# Tuning a nanobody against a Pedobacter cold shock domain protein

Target, a cold shock domain-containing protein from Pedobacter: MRTGIILSYNRAARYGFVKDINGQKIRFYNEDPLTFFQRLDVVRFRIAFIGSCLRAVNVIHVIDKHGKTISMRTMIN

Starting nanobody (VHH): QVQLQESGGGLVQPGGSLRLSCAASGDNIGLAIVGWYRQAPGHQRELVAVKTTDGLIRYTESVKGRFTISRDNARKMVYLQMNSLKPEDTAVYYCNADVEDLDDPDGPLYEYWGQGTQVTVSS

Structure prediction before any mutation:
């Protein structure tokens, strides 16, 4: 699995983009309607081809030792 | 400077139809995700329809089969065809887009909202 950050996320579409450690922007669809992402959330994901397009799949939050999600913006936004 | 401008709202009888249009302006932009939302007085803004460039489309249940979202990427237009209108569809309708700056293709998308257009369904 790769680590990246959420670049953008649309809740209505459950659709967004991650940026991986190489700076590549990769689109994803969120299969879990109970999970919401925000820009700068730290996530793990796998790479897959769906049709002719590279997609991020199994996108999940990285959580700390206390069970909290990690975000680049949570440093007192 | 991205701006979204809705048009096509008005007063219509129940069972009638309206077509809303939304024009996006801005240099070298891509509309990655487009949508329509609505807000009735005393209510929260709610999703009506959303569409991605990949062709993924979602509708709120109450409009499914009656409303159709579409787009014209070359003209940067977004449309909402509303058929079989009901009094419960009365609201201000807002165009929404997640916009990509094509001069910064690795950058984030930014969300923009239109000013809204009133739709009133009443006999």
């Amino acid at each position: 699995m790769r680590t990246g950050i959420i670049l953008s996320y649309n809740r209505a579409a459950r659709y967004g983009f991650v940026k991986d450690i190489n700076g590549q922007k990769i689109r994803f669809y969120n299969e879990d309607p109970l999970t919401f992402f925000q820009r700068l959330d730290v996530v793990r994901f796998r790479i897959a081809f769906i049709g002719s397009c590279l997609r991020a799949v199994n996108v999940i939050h990285v959580i700390d030792k206390h069970g909290k999600t990690i975000s680049m913006r949570t440093m007192i936004n | 400077q991205v701006q979204l401008q809705e048009s096509g709202g008005g007063l219509v009888q129940p069972g009638g139809s309206l077509r809303l249009s939304c024009a996006a302006s801005g240099d070298n932009i891509g509309l990655a995700i487009v949508g329509w939302y609505r807000q009735a007085p005393g209510h929260q803004r709610e999703l009506v329809a959303v569409k991605t460039t990949d062709g993924l489309i979602r509708y709120t249940e109450s409009v499914k089969g009656r409303f159709t979202i579409s787009r014209d990427n070359a003209r940067k237009m977004v449309y909402l065809q509303m058929n079989s209108l009901k009094p419960e569809d009365t609201a201000v309708y807002y165009c929404n887009a997640d916009v990509e700056d094509l001069d910064d293709p690795d950058g984030p998308l930014y969300e923009y909202w239109g000013q809204g257009t009133q739709v009133t369904v009443s006999s």

The site lies mainly on the target's strands, which present aromatic residues (Tyr15, Phe17, Tyr29), positive charges (Lys19, Lys25, Arg27, Arg55) and the polar Asn10. A loop adds the small Ala12 and Ala13. Residues are numbered sequentially along each chain, not by an antibody scheme.

All structures and outcomes here come from a prediction model, and real binding may differ. Each candidate mutates the current lead, the best nanobody so far, and is compared with it.

## 1. Asp98 to Gly

Asp98 in CDR3 hydrogen-bonds to the target's Asn10. What happens when it becomes Gly?

Result: The candidate is far less likely to bind, by the model, which finds no reliable placement for it. Glycine removes the hydrogen-bonding side chain and may also loosen the loop.

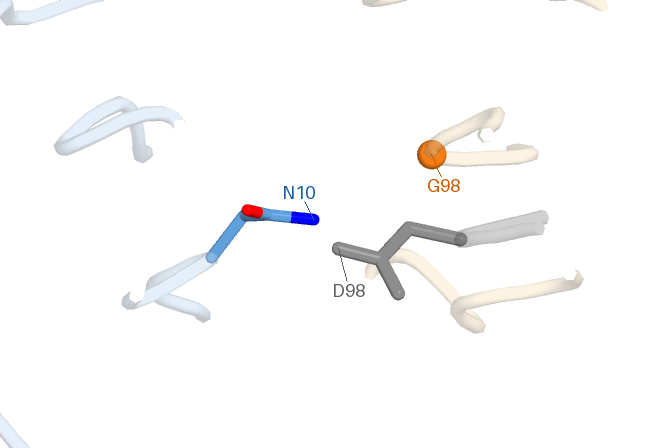
Asp98 to Gly beside target Asn10, with the old side chain gray, the new one orange and target residues blue. Each close-up shows one of several predicted models, with close polar atoms joined by dashes; only those that persist from model to model count as bonds in the text.

## 2. Val50 to Gln

Val50 in CDR2 rests against the target's Ala12 and Ala13. How does Gln fare there?

Result: The mutation is computed to be highly unfavorable, leaving the binding geometry uncertain. A longer, polar side chain probably suits two methyl groups less well than compact valine does.

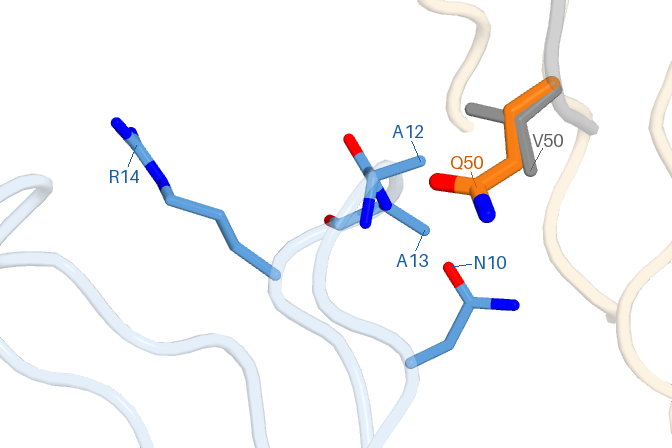
Val50 to Gln, overlaid on the earlier pose, with target Asn10, Ala12, Ala13 and Arg14.

## 3. Glu100 to Trp

Glu100 in CDR3 forms a salt bridge with the target's Lys25. What does Trp do in its place?

Result: A much weaker binder is expected, and no dependable complex emerges. Tryptophan gives up the charge pairing, and its bulk may be hard to accommodate.

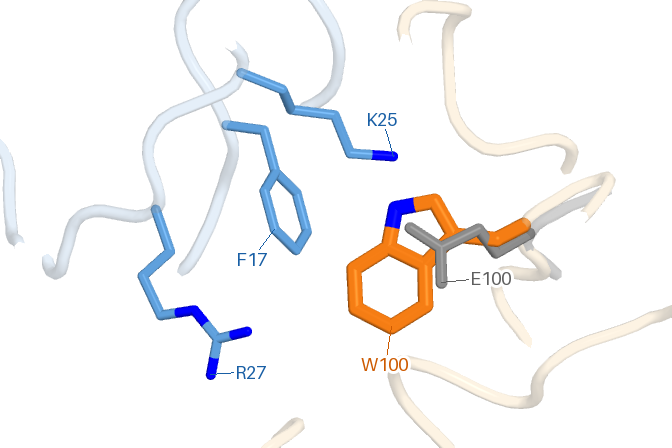
Glu100 to Trp, overlaid on the earlier pose, with target Phe17, Lys25 and Arg27.

## 4. Arg58 to Trp

Arg58 in CDR2 hydrogen-bonds to the backbone of target Ala12 and touches Ala13. What if it becomes Trp?

Result: By the model, binding is much less likely, with no settled orientation. A rigid ring probably cannot reach that backbone as arginine's flexible side chain does.

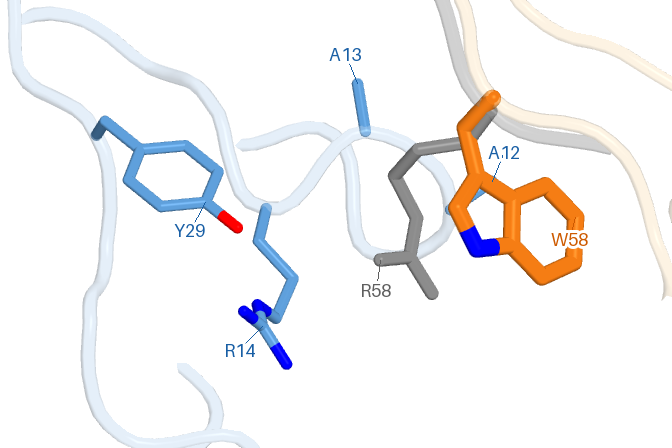
Arg58 to Trp, overlaid on the earlier pose, with target Ala12, Ala13, Arg14 and Tyr29.

## 5. Leu56 to Val and Asp98 to Leu

Leu56 in CDR2 lies against target Tyr29, while Asp98 bonds to target Asn10. How do Val and Leu, respectively, compare?

Result: The pair is computed to be very unfavorable and cannot be placed with confidence. Losing the Asn10 bond again is a plausible cause, though the shorter Val56 may contribute.

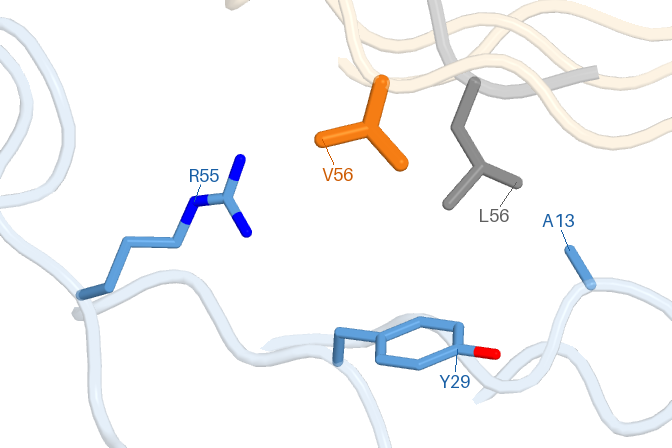
Leu56 to Val, with target Ala13, Tyr29 and Arg55.

## 6. Ile33 to Val and Arg58 to Tyr

Ile33 in CDR1 contacts target Asn10 and Tyr15, and Arg58 holds the target's Ala12 backbone. What follows from Val at 33 and Tyr at 58?

Result: This candidate is expected to be a far weaker binder, with an unresolved pose. It echoes the earlier aromatic replacement of Arg58, although the two mutations are not separated here.

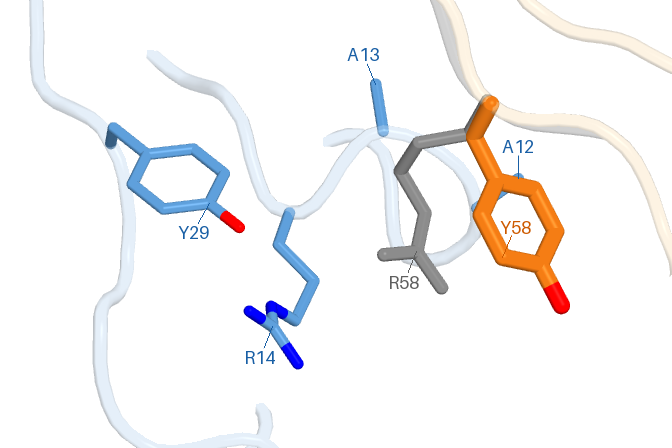
Arg58 to Tyr, overlaid on the earlier pose, with target Ala12, Ala13, Arg14 and Tyr29.

## 7. Thr52 to Ile and Leu109 to Ala

Thr52 in CDR2 sits against target Tyr15, and Leu109 in CDR3 against target Phe17. What do Ile52 and Ala109 do together?

Result: The model rates binding as far less likely and offers no trustworthy arrangement. Crowding at Tyr15, reduced cover for Phe17, or both could be responsible.

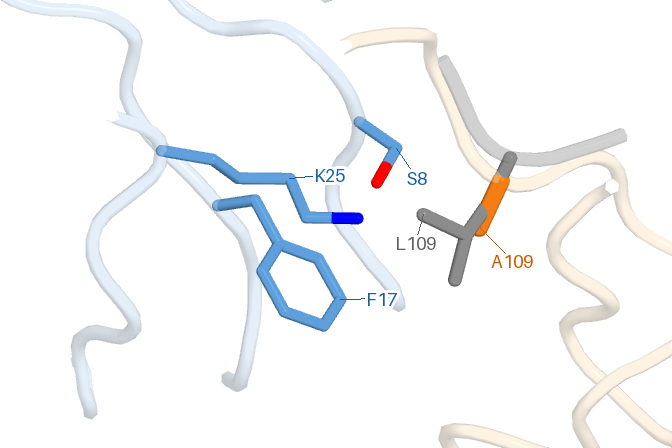
Leu109 to Ala, with target Ser8, Phe17 and Lys25.

## 8. Ile33 to Val and Leu109 to Pro

Ile33 meets target Asn10 and Tyr15, and Leu109 meets target Phe17. How does Val33 fare alongside Pro109?

Result: A much stronger binder is expected, and this becomes the current lead. Val33 keeps both contacts, while Pro109 touches target Ser8 as well as Phe17. Proline may stiffen CDR3 while offering a nonpolar ring to the phenylalanine, but neither mutation can take sole credit. Val33's presence here also points to Tyr58 as the problem in candidate 6.

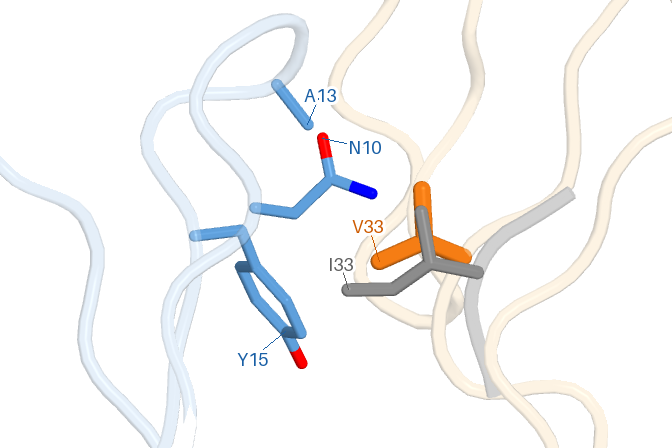
Ile33 to Val, with target Asn10, Ala13 and Tyr15.

## 9. Leu56 to Gln

Leu56 leans on the target's Tyr29. What changes with Gln?

Result: The mutation is computed to be favorable and joins Val33 and Pro109 in the current lead. Gln56 still lies against Tyr29, and new contacts appear elsewhere. Binder Val33 reaches target Ala13, binder Thr53 meets target Tyr15, and binder Asp106 hydrogen-bonds to the backbone of target Lys25. The benefit may come from a small resettling of the whole interface.

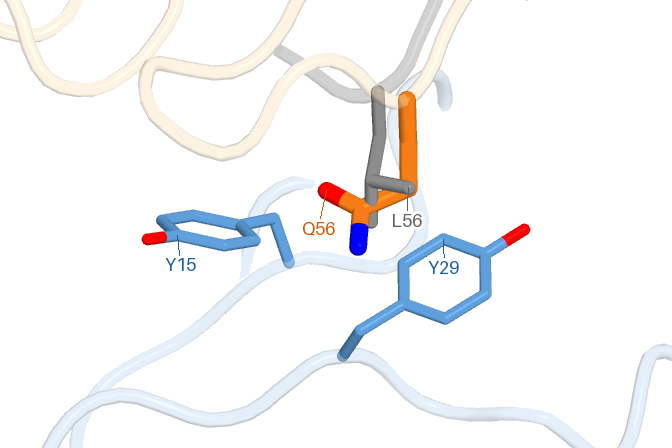
Leu56 to Gln, with target Tyr15 and Tyr29.

## 10. Thr52 to Ile

Thr52 is among the CDR2 residues surrounding target Tyr15. What does Ile do on its own?

Result: The candidate is much less likely to bind, by the model. Ile52 still touches Tyr15, but its neighbors Thr53 and Asp54 lose contact with that residue, including Asp54's hydrogen bond. The larger side chain, which lacks threonine's hydroxyl, seems to disturb the loop's fit.

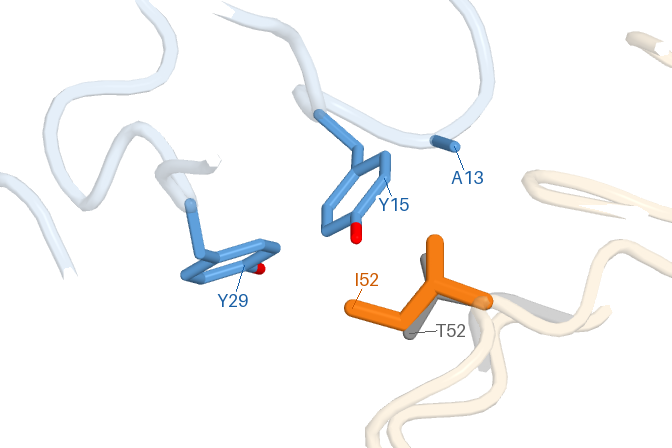
Thr52 to Ile, with target Ala13, Tyr15 and Tyr29.

## 11. Thr52 to Ile and Gly55 to Ser

Thr52 contacts target Tyr15, whereas Gly55 in CDR2 has no lasting contact. What happens with Ile52 and Ser55 combined?

Result: The combination is computed to be strongly unfavorable. Ile52 touches target Ala13 and Tyr15, and Ser55 stays unengaged. Binder Val33 loses target Asn10 and Ala13, and binder Thr53 again loses Tyr15. As before, isoleucine appears to displace its neighbors.

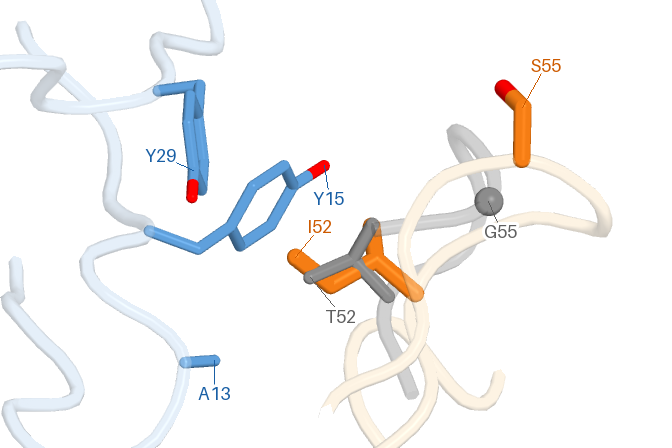
Thr52 to Ile and Gly55 to Ser, with target Ala13, Tyr15 and Tyr29.

## 12. Asp54 to Met and Pro105 to Phe

Asp54 touches and hydrogen-bonds to target Tyr15 and forms a salt bridge with target Arg55. The backbone of Pro105 in CDR3 bonds to target Lys25. How do Met54 and Phe105 compare?

Result: The expectation is a far weaker binder. Met54 spreads across target Tyr15, Arg27, Tyr29 and Arg55, but without either polar interaction, and Phe105 only grazes Lys25. Binder Thr53 trades its packing against Tyr15 for a hydrogen bond, and binder Asp106 loses its bond to Lys25. Broader nonpolar contact apparently cannot replace the lost polar pairings, though each mutation's share is unknown.

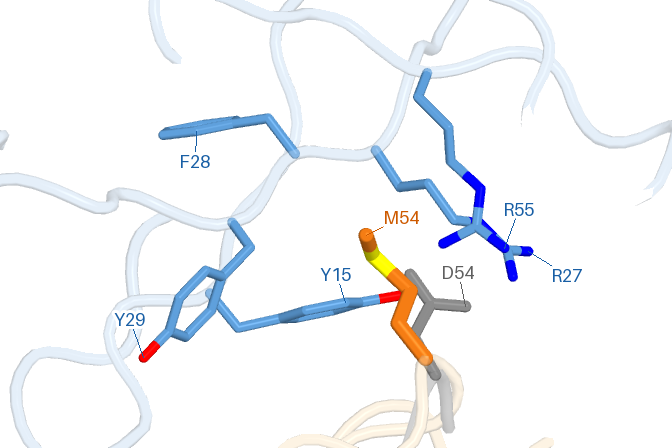
Asp54 to Met, with target Tyr15, Arg27, Phe28, Tyr29 and Arg55.

## 13. Val33 to Ile and Gln56 to Leu

Val33 touches target Asn10, Ala13 and Tyr15, and Gln56 touches target Tyr29. What if both return to their starting residues?

Result: Binding is less likely, by the model. Ile33 misses Ala13, while Leu56 keeps Tyr29. Binder Thr53 now bonds to target Arg27 and binder Arg58 touches Ala13, but the Thr53 contact with Tyr15 and the Asp106 bond to target Lys25 disappear. The contacts that arrived with Gln56 are thus gone, which may explain the decline.

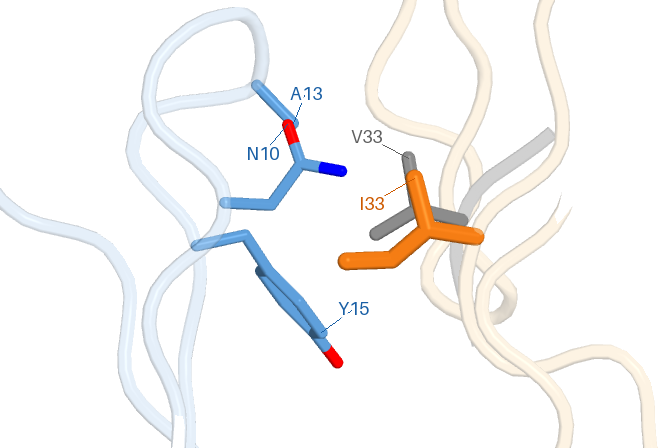
Val33 to Ile, with target Asn10, Ala13 and Tyr15.

## 14. Leu102 to Ala

Leu102 in CDR3 has no persistent contact with the target. What is the effect of Ala?

Result: The mutation is computed to be roughly neutral and is not carried forward. Ala102 makes no lasting contact either, so this side chain probably contributes little to the interface.

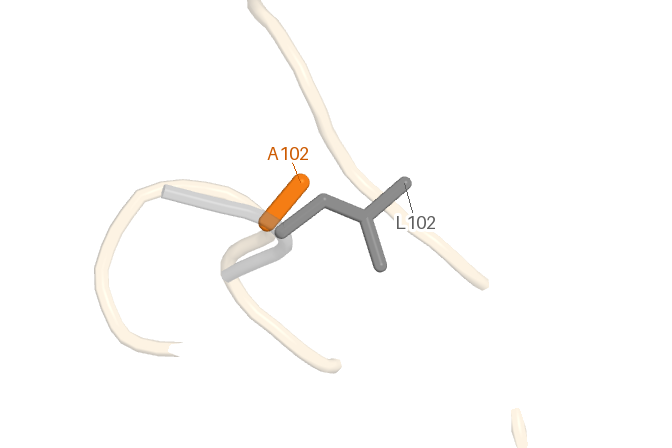
Leu102 to Ala, with no target residue close enough to be drawn.

## 15. Asp54 to Glu and Arg58 to Leu

Asp54 engages target Tyr15 and Arg55. Arg58 touches target Ala12 and bonds to its backbone, but sits near the like charge of target Arg14. What comes of Glu54 with Leu58?

Result: The candidate is expected to be a much weaker binder, and the model cannot position it reliably. Leucine removes the possible repulsion but also the hydrogen bond, while glutamate keeps its charge at a longer reach. Either mutation could spoil the fit.

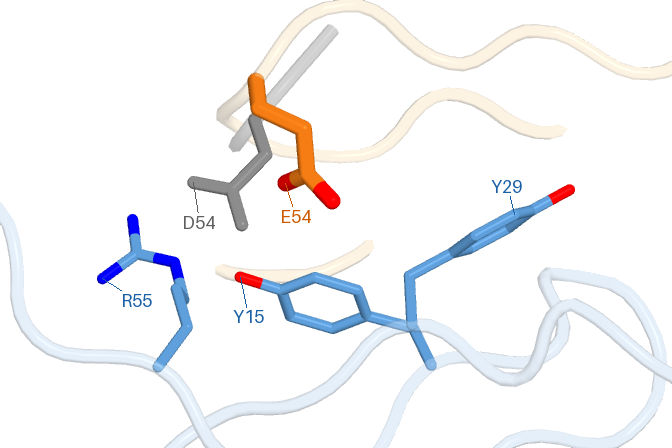
Asp54 to Glu, overlaid on the earlier pose, with target Tyr15, Tyr29 and Arg55.

## 16. Asp106 to Asn and Pro109 to Asp

Asp106 bonds through its own backbone to target Lys19 and also to the backbone of target Lys25. Pro109 lies against target Ser8 and Phe17. How do Asn106 and Asp109 fare?

Result: Together they are computed to be highly unfavorable. Asn106 keeps only the Lys19 bond, and Asp109 exchanges its packing for a salt bridge with Lys25. Binder Pro108 gains target Arg39, but binder Ala32, Val33 and Thr53 lose target Phe17, Ala13 and Tyr15, respectively. The new charge pair apparently cannot offset these losses.

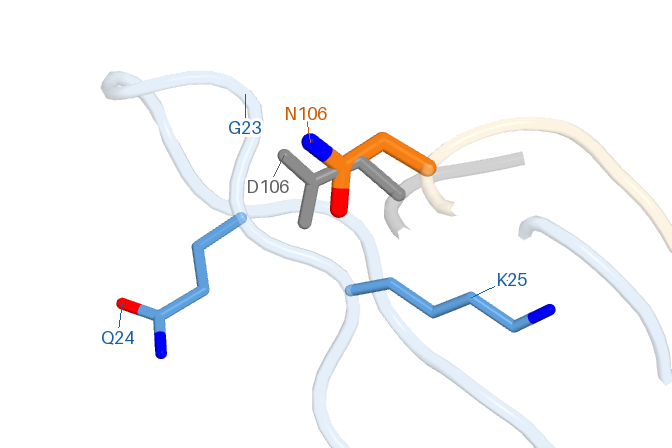
Asp106 to Asn, with target Gly23, Gln24 and Lys25.

## The best design

Candidate 9 is the best overall, carrying Ile33 to Val, Leu56 to Gln and Leu109 to Pro. It is expected to be a much stronger binder than the starting nanobody, although its predicted interface is only moderately confident.

Final sequence: QVQLQESGGGLVQPGGSLRLSCAASGDNIGLAVVGWYRQAPGHQRELVAVKTTDGQIRYTESVKGRFTISRDNARKMVYLQMNSLKPEDTAVYYCNADVEDLDDPDGPPYEYWGQGTQVTVSS

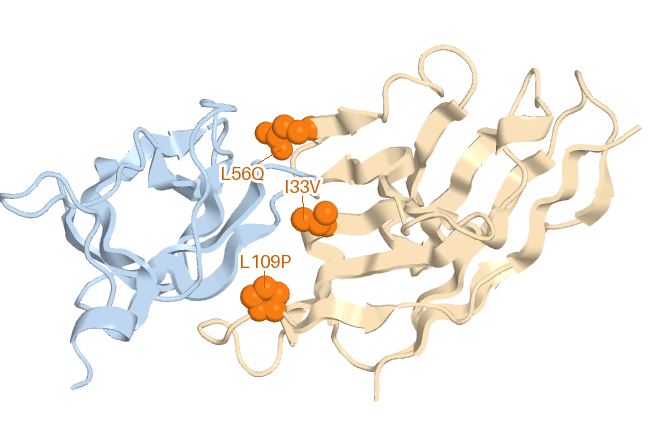
The final complex, with the target pale blue, the binder pale orange and side chains that differ from the start as orange spheres.

## What this target wants from a binder

The predictions favor compact side chains around the target's aromatic residues and alanine loop. Binder Val33, Thr52 and Thr53 gather at target Tyr15, binder Ala32 and Pro109 cover target Phe17, and binder Val50 meets target Ala12 and Ala13. At binder position 56, Gln is preferred to Leu against target Tyr29.

They also favor keeping the polar anchors. Binder Asp54 pairs with target Tyr15 and Arg55, Asp98 with target Asn10, Glu100 with target Lys25 and Arg27, and Arg58 with the target's Ala12 backbone. The backbone of binder residues 105 to 107 holds target Lys19 and Lys25, while the side chain at binder position 102 seems to matter little.

Single mutations argue against Gln at 50, Ile at 52, Trp at 58 or 100, and Gly at 98. Paired mutations suggest caution about replacing Asp54, Pro105, Asp106 or Pro109. In these predictions, a new contact is a poor trade when it costs an anchor or pushes neighboring residues off the target.